Researcher: The target is a peroxiredoxin from Bacillaceae.

Target sequence: MGEHTFHFEGTWDGGYKGKGQITVGNLSTVISRAKSMDGLGEGTNPDEMLIGAAGSCFLMSLTYILDKGRIPVDRLTVSSTGTFYDDKDGVHFERLVHYPHIVLSKETSVNVDKVQKFIKLAEDRCMVSNAFHGNVDVVVKPIIEII

Starting minibinder: GDYEKAEAVYEAFKEYAESGSEEAKERFKNEFIKRFREVAGVPVSENIKETLFEILLIQLEDYGYKNATLEDFKDDFFALVDSVRKDYEYFNNN

Predicted complex (target, then binder):
């Protein structure tokens, strides 16, 4: 059984429209609330960091799986969009959409149906998506091209 | 459709899964090391074993080995991955 521990430190100045400084491993940044939520809009915020964690996890899982599946990827990008809403109980993470764009080499025979199964597996094996289970609607909308 | 040629690692797995023989197991182990070289000598988490197993299942479907369930092969596959790591560590430490 393996156990892994990671560390966060943070400081904050001011109230709602204030800002802070955080460190998580080698990541160091300013944080404040988003402008769209009447915050200072400097650095990043928890909503963006949640999407960043999920997008990074999906990207890393997808690239690993395609590599182990020996899929001849020419280029791969992932963009992700998170939708949040607020009510009397707070701000809620409602939906996350991943948009992987996978460009495959045309000089190899590639089963596109298999690539779609690997994409589904990448979502299923993403630990961040598993942490969201039952609360966030995670959807993957891939584009697969052969050049 | 167009069928990909069977990879040696998946053919070796078929022989191992069908026969259970020690010779077939050793052949599969050798093909697995060739195919997934980066796991040799590196501790492999349970999550990575799960991911590698699911990749194997997807590939097995392409070669016509349907009805492979996680229960039927998962523990054997996990033990094999661990065995590969132990053999690599032994050779590099002796």
């Amino acid at each position: 059984m393996g156990e892994h521990t990671f560390h966060f430190e943070g400081t904050w100045d001011g109230g709602y429209k204030g800002k802070g400084q955080i460190t998580v491993g080698n990541l160091s940044t300013v944080i404040s609330r988003a402008k769209s939520m009447d915050g200072l809009g400097e650095g990043t915020n928890p909503d963006e960091m949640l999407i960043g964690a999920a997008g990074s996890c999906f990207l890393m899982s997808l690239t690993y799986i395609l590599d182990k599946g020996r899929i001849p990827v020419d280029r791969l990008t992932v963009s992700s969009t998170g939708t949040f809403y607020d009510d009397k109980d707070g701000v809620h993470f409602e939906r996350l959409v991943h948009y992987p764009h996978i460009v495959l080499s045309k000089e190899t025979s590639v089963n596109v149906d298999k690539v779609q199964k690997f994409i589904k597996l990448a979502e299923d094996r993403c630990m961040v998506s598993n942490a969201f289970h039952g609360n966030v609607d995670v959807v993957v909308k891939p584009i697969i091209e052969i050049i | 459709g167009d069928y990909e040629k069977a990879e040696a690692v998946y053919e070796a797995f078929k022989e191992y899964a069908e026969s259970g023989s020690e010779e077939a197991k050793e052949r599969f182990k050798n093909e697995f090391i060739k195919r997934f070289r980066e796991v040799a000598g590196v501790p492999v988490s349970e999550n990575i074993k799960e991911t590698l197993f699911e990749i194997l299942l997807i590939q097995l479907e392409d070669y016509g080995y349907k009805n492979a369930t996680l229960e039927d092969f998962k523990d054997d596959f996990f033990a094999l991955v661990d065995s590969v790591r132990k053999d690599y560590e032994y050779f590099n430490n002796n």

Modeller: All structures and binding outcomes here are computed predictions, not measurements.

Researcher: In the binder's third helix, Ile48 packs against target Tyr64. After I48K, how well is the binder expected to bind?

Modeller: Probably less well than before. The variant has no reliable pose. A charged lysine is likely a poor replacement for a hydrophobic side chain against that aromatic ring.

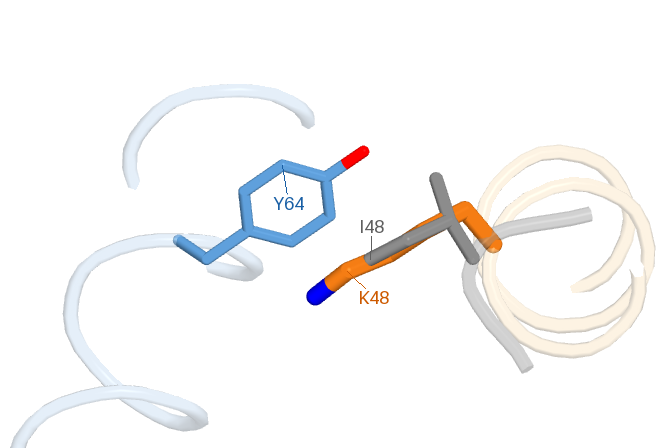
I48K beside target Tyr64, with the old side chain gray, the new one orange and target residues blue. Throughout, dashed lines are the polar contacts of just the one model drawn; the discussion ignores those that don't recur across predictions.

Researcher: Binder Glu38, in helix 2, forms a salt bridge with target Lys68 but sits near the negative Asp67. Is E38R a predicted upgrade or downgrade?

Modeller: Neither; a sideways move, so the starting design remains the baseline. Reversing the charge might trade one attraction and repulsion for another, but the pose is too uncertain to tell.

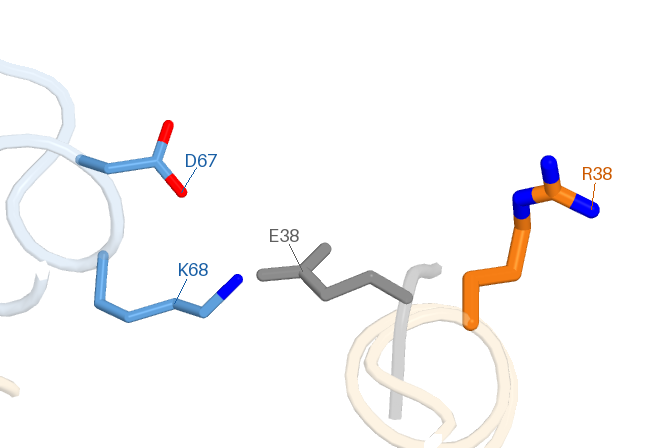
E38R with target Asp67 and Lys68.

Researcher: Binder Glu7 in helix 1 pairs with target Arg70, and Glu61 in helix 3 with target Lys117. Does combining E7Y and E61D enhance predicted affinity?

Modeller: Yes, greatly, and this becomes the baseline. Tyr7 makes no lasting target contact, while the shorter Asp61 keeps the salt bridge. The binder shifts and gains contacts through helix 4: Asp76 pairs with target Arg70, Ala79 packs against that arginine, and Leu80 against target Lys68. Giving up Glu7 may free Arg70 for this arrangement, but neither substitution can be credited alone.

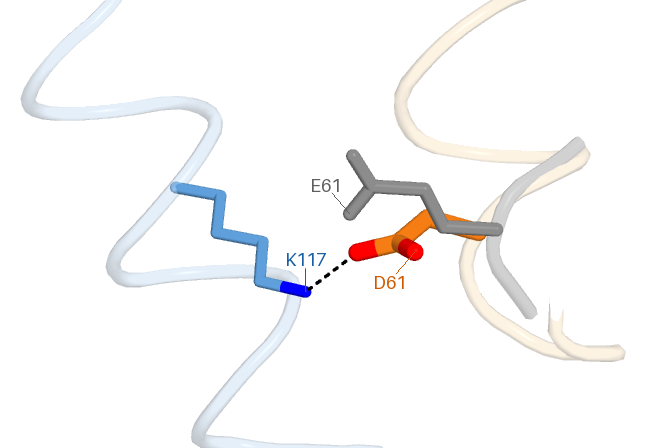
E61D with target Lys117.

Researcher: Binder Glu54, in helix 3, rests against target Leu121. What is the binding prediction after E54Q?

Modeller: Probably much weaker than before. Gln54 still touches Leu121, but the binder moves, separating its Ile48 from target Tyr64 and its Asp76 and Ala79 from target Arg70. The negative charge may suit this lysine- and arginine-rich surface, though the local contact doesn't explain the loss.

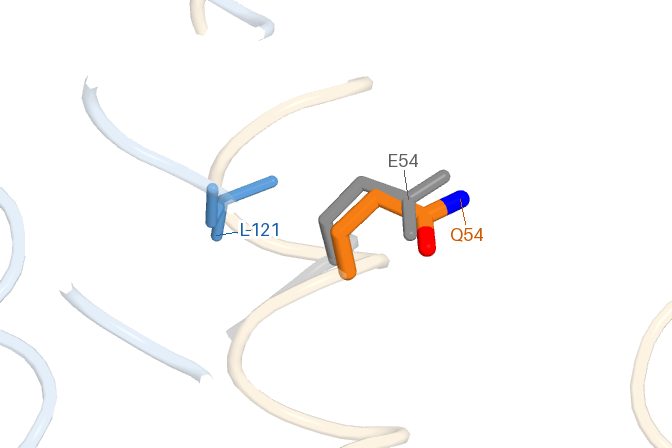
E54Q with target Leu121.

Researcher: Binder Ile55, midway along helix 3, packs against target Ile65, Lys68 and Phe118, and Ala79 against target Arg70. Is I55P with A79I an upgrade or a downgrade?

Modeller: A large predicted downgrade. Ile79 still meets Arg70, but Pro55 touches target Leu121 instead of its former partners. Binder Asn47 and Ile48 also lose their contacts with target Arg125 and Tyr64. Proline plausibly distorts the helix, although A79I could contribute.

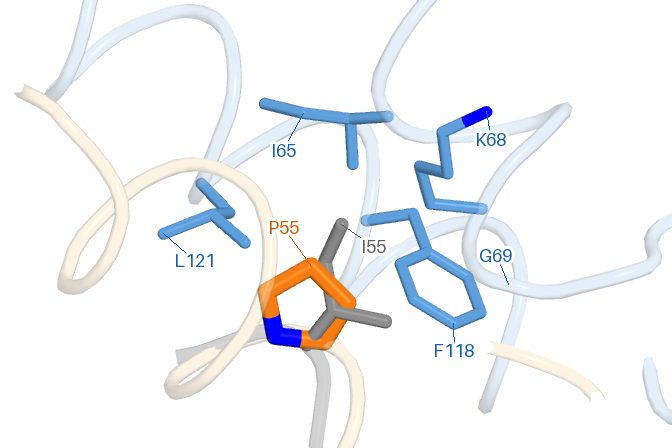
I55P with target Ile65, Lys68, Gly69, Phe118 and Leu121.

Researcher: Binder Ser83, in helix 4, packs against and hydrogen-bonds to target Lys68, including its backbone. Does S83Y, together with I55Y at that same Ile55 site, enhance modelled affinity?

Modeller: No, it is greatly diminished, and no dependable pose emerges. Both tyrosines add bulk around Lys68, so crowding is plausible, but either could be responsible.

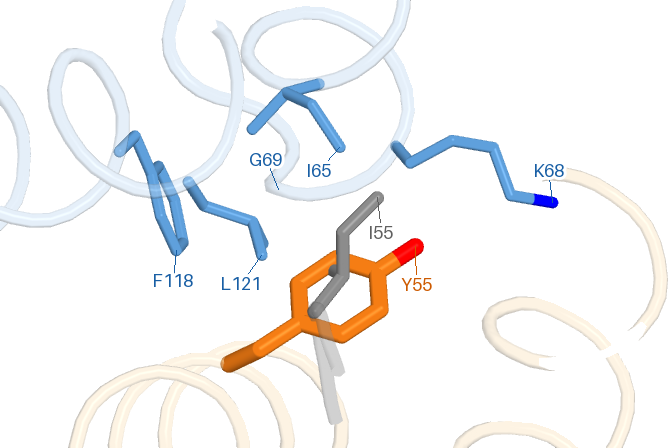
I55Y with target Ile65, Lys68, Gly69, Phe118 and Leu121.

Researcher: Binder Asp87, further along helix 4, forms a salt bridge with target Lys68 near Asp67. How well should it bind after D87E?

Modeller: Far less well, by the prediction, and the binder's placement becomes uncertain. The charge is unchanged, so length may matter: an extra methylene could misplace the carboxylate between an attractive and a repulsive neighbor.

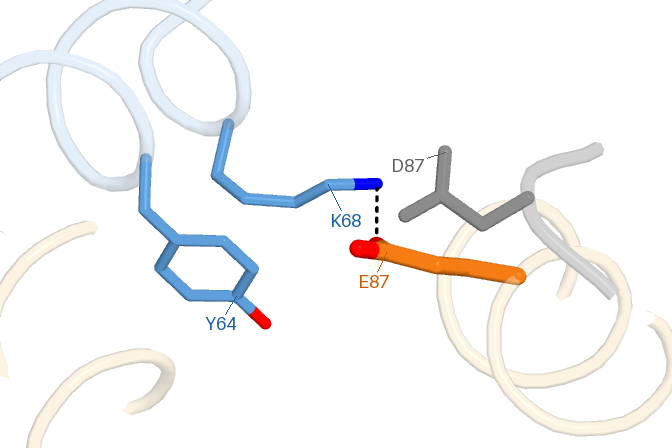
D87E with target Tyr64 and Lys68.

Researcher: Binder Val84, also in helix 4, only grazes target Tyr64 and Lys68. Which way does V84F move predicted binding?

Modeller: Sharply down. Phe84 merely brushes Lys68. Binder Asp87 gains a salt bridge with target Arg70, but Asp76 and Ala79 lose that arginine, and Leu80 loses target Lys68. The large ring seems to displace helix 4 without adding useful packing.

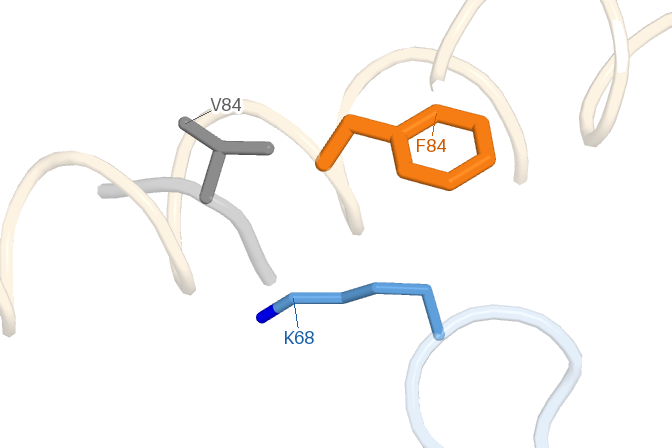
V84F with target Lys68, the old binder laid onto the new pose.

Researcher: Binder Asp62, in helix 3, lies against target Lys114 and forms a salt bridge with it. Is computed affinity enhanced by D62R?

Modeller: No, it falls steeply. Arg62 finds no stable partner, the pose changes, and binder Asn47 and Ile48 lose target Arg125 and Tyr64. Replacing attraction to Lys114 with repulsion likely unsettles the whole helix.

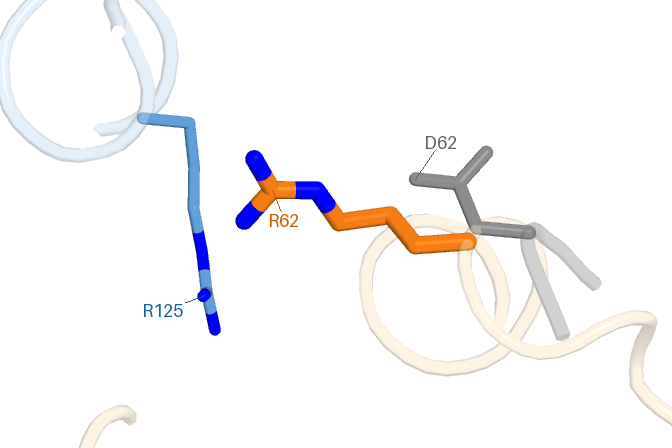
D62R and target Arg125, with the old binder laid onto the new pose.

Researcher: Binder Lys49, in helix 3, has no consistent contact with the target. After K49L, how well does it bind?

Modeller: Probably better than before, and K49L joins the baseline. Leu49 doesn't engage the target either, so contacts don't explain the predicted gain. Leucine might steady the helix, or removing a positive charge might help near this basic surface.

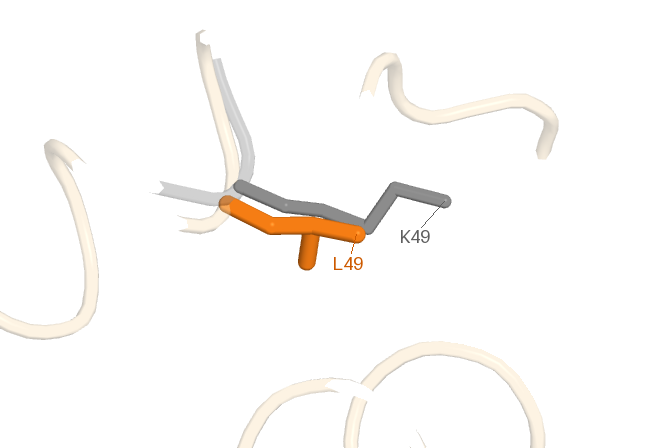
K49L, with no target residue close enough to be drawn.

Researcher: Binder Leu52, in helix 3, packs against target Tyr64 and Lys68. Upgrade or downgrade for L52R?

Modeller: A major downgrade in predicted binding. Arg52 hydrogen-bonds to Tyr64 but puts positive charge against Lys68. Binder Asp62 gains a hydrogen bond to target Asn111, while Ile48 leaves Tyr64 and Ser83 loses its hydrogen bonds to Lys68. The new bonds apparently cannot offset repulsion and disturbed packing.

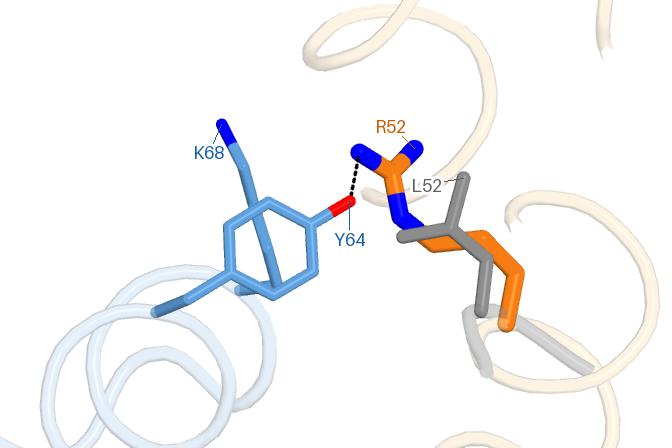
L52R with target Tyr64 and Lys68.

Researcher: Binder Gly1 has no regular target contact, while Thr51 in helix 3 touches target Ile65 and hydrogen-bonds to Arg125. Does G1S with T51I enhance affinity over the baseline?

Modeller: No, predicted affinity is comparable, so neither is kept. Ser1 remains uninvolved, and Ile51 packs against target Tyr64, Ile65 and Arg125. The threonine's hydrogen bond disappears, as do backbone hydrogen bonds between binder Asn47 and target Arg125 and between binder Ser83 and target Lys68. Extra packing may balance those losses.

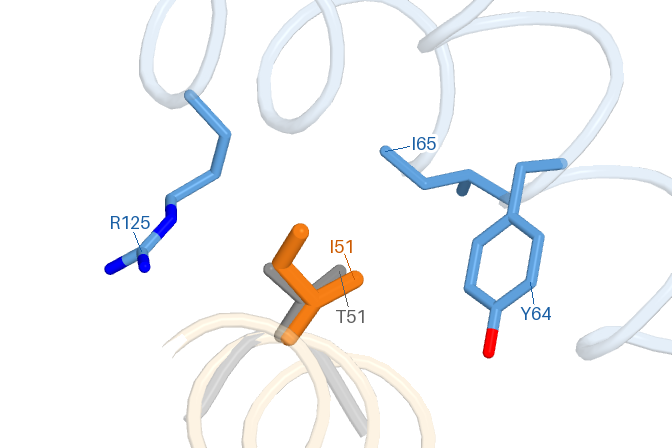
T51I with target Tyr64, Ile65 and Arg125.

Researcher: Binder Glu50, early in helix 3, just skims target Arg125. What binding is expected after E50P?

Modeller: Probably weaker than before. Pro50 also skims Arg125, but binder Asn47 loses its hydrogen bonds to that arginine, and Ser83 its backbone bond with target Lys68. Proline may reshape the start of the helix, and it removes a negative charge near the arginine.

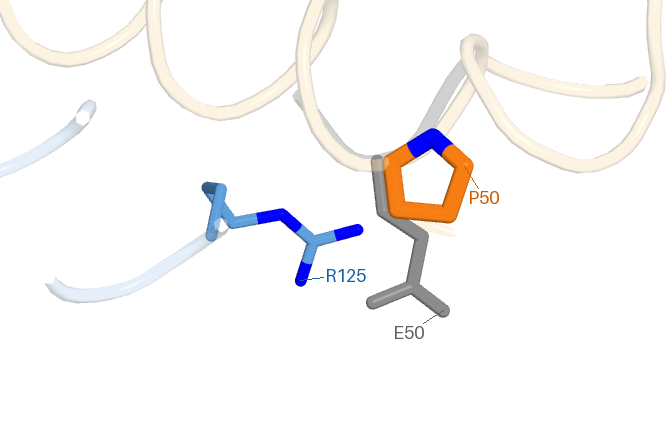
E50P with target Arg125.

Researcher: In helix 3, binder Asn47 hydrogen-bonds to target Arg125, and Gln59 to target Lys114 and the Gly69 backbone. Is N47D with Q59T an upgrade or a downgrade?

Modeller: A severe predicted downgrade, with no trustworthy pose. Aspartate could suit an arginine, whereas threonine is probably too short to bridge glutamine's partners. That makes Q59T the likelier cause, though the pair doesn't settle it.

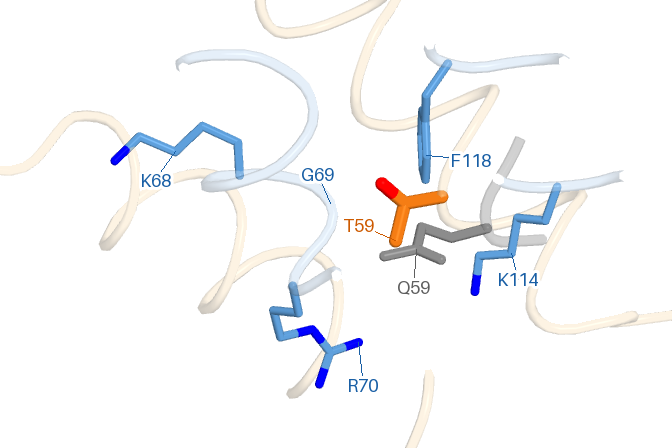
Q59T with target Lys68, Gly69, Arg70, Lys114 and Phe118, the variant laid onto the earlier design's pose.

Researcher: Binder Ile55 still sits against target Ile65, Lys68 and Phe118. Does I55V enhance predicted affinity?

Modeller: No, it is comparable, and the baseline keeps isoleucine. Val55 touches the same residues, suggesting that a slightly smaller branched hydrophobic side chain fits too.

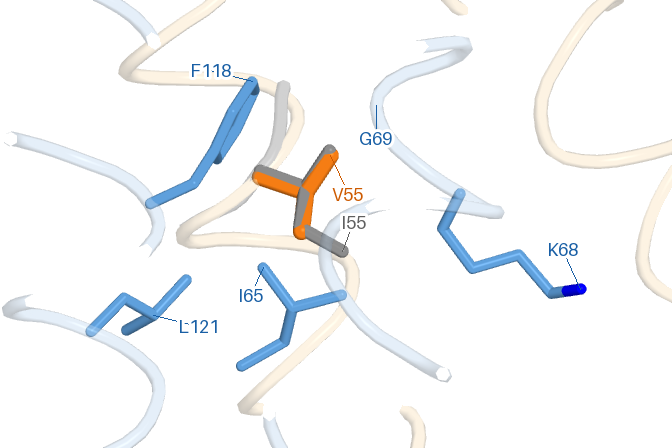
I55V with target Ile65, Lys68, Gly69, Phe118 and Leu121.

Researcher: Which design comes out best overall?

Modeller: The one carrying E7Y, K49L and E61D. It has a confidently modelled interface and is predicted to bind far better than the starting design.

Final sequence: GDYEKAYAVYEAFKEYAESGSEEAKERFKNEFIKRFREVAGVPVSENILETLFEILLIQLDDYGYKNATLEDFKDDFFALVDSVRKDYEYFNNN

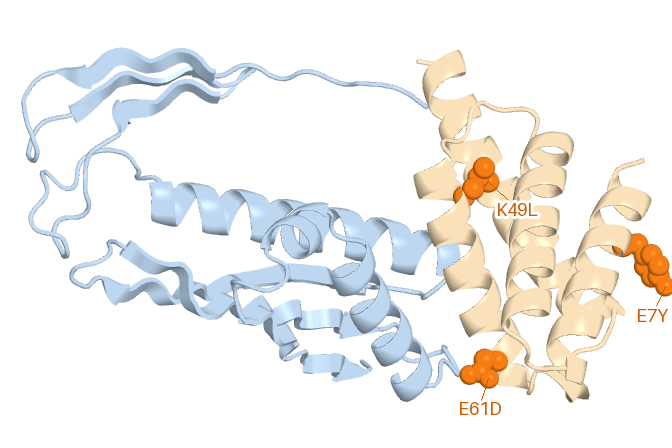
The final complex, with the target pale blue, the binder pale orange and side chains that differ from the start as orange spheres.

Researcher: What does this target want from a binder?

Modeller: The predictions favor a helix with a hydrophobic stripe flanked by polar and acidic residues. Binder Ile48, Leu52, Ile55 and Ile58 cover target Tyr64, Ile65, Lys68, Phe118 and Leu121, with valine tolerated at 55. At one end, binder Asn47 and Thr51 hydrogen-bond to target Arg125, although isoleucine appears acceptable at 51. At the other, binder Gln59 reaches target Gly69 and Lys114, while Asp61 and Asp62 pair with target Lys117 and Lys114. Binder position 54 prefers glutamate to glutamine, and 49 prefers leucine to lysine despite making no steady contact.

Helix 4 adds binder Asp76 and Ala79 against target Arg70, and Leu80, Ser83, Val84 and Asp87 around target Lys68. Compact side chains seem to suit this edge, where even glutamate at 87 fares poorly. The predictions argue against positive charge at binder positions 48, 52 and 62, proline within helix 3, and bulky aromatics crowding target Lys68.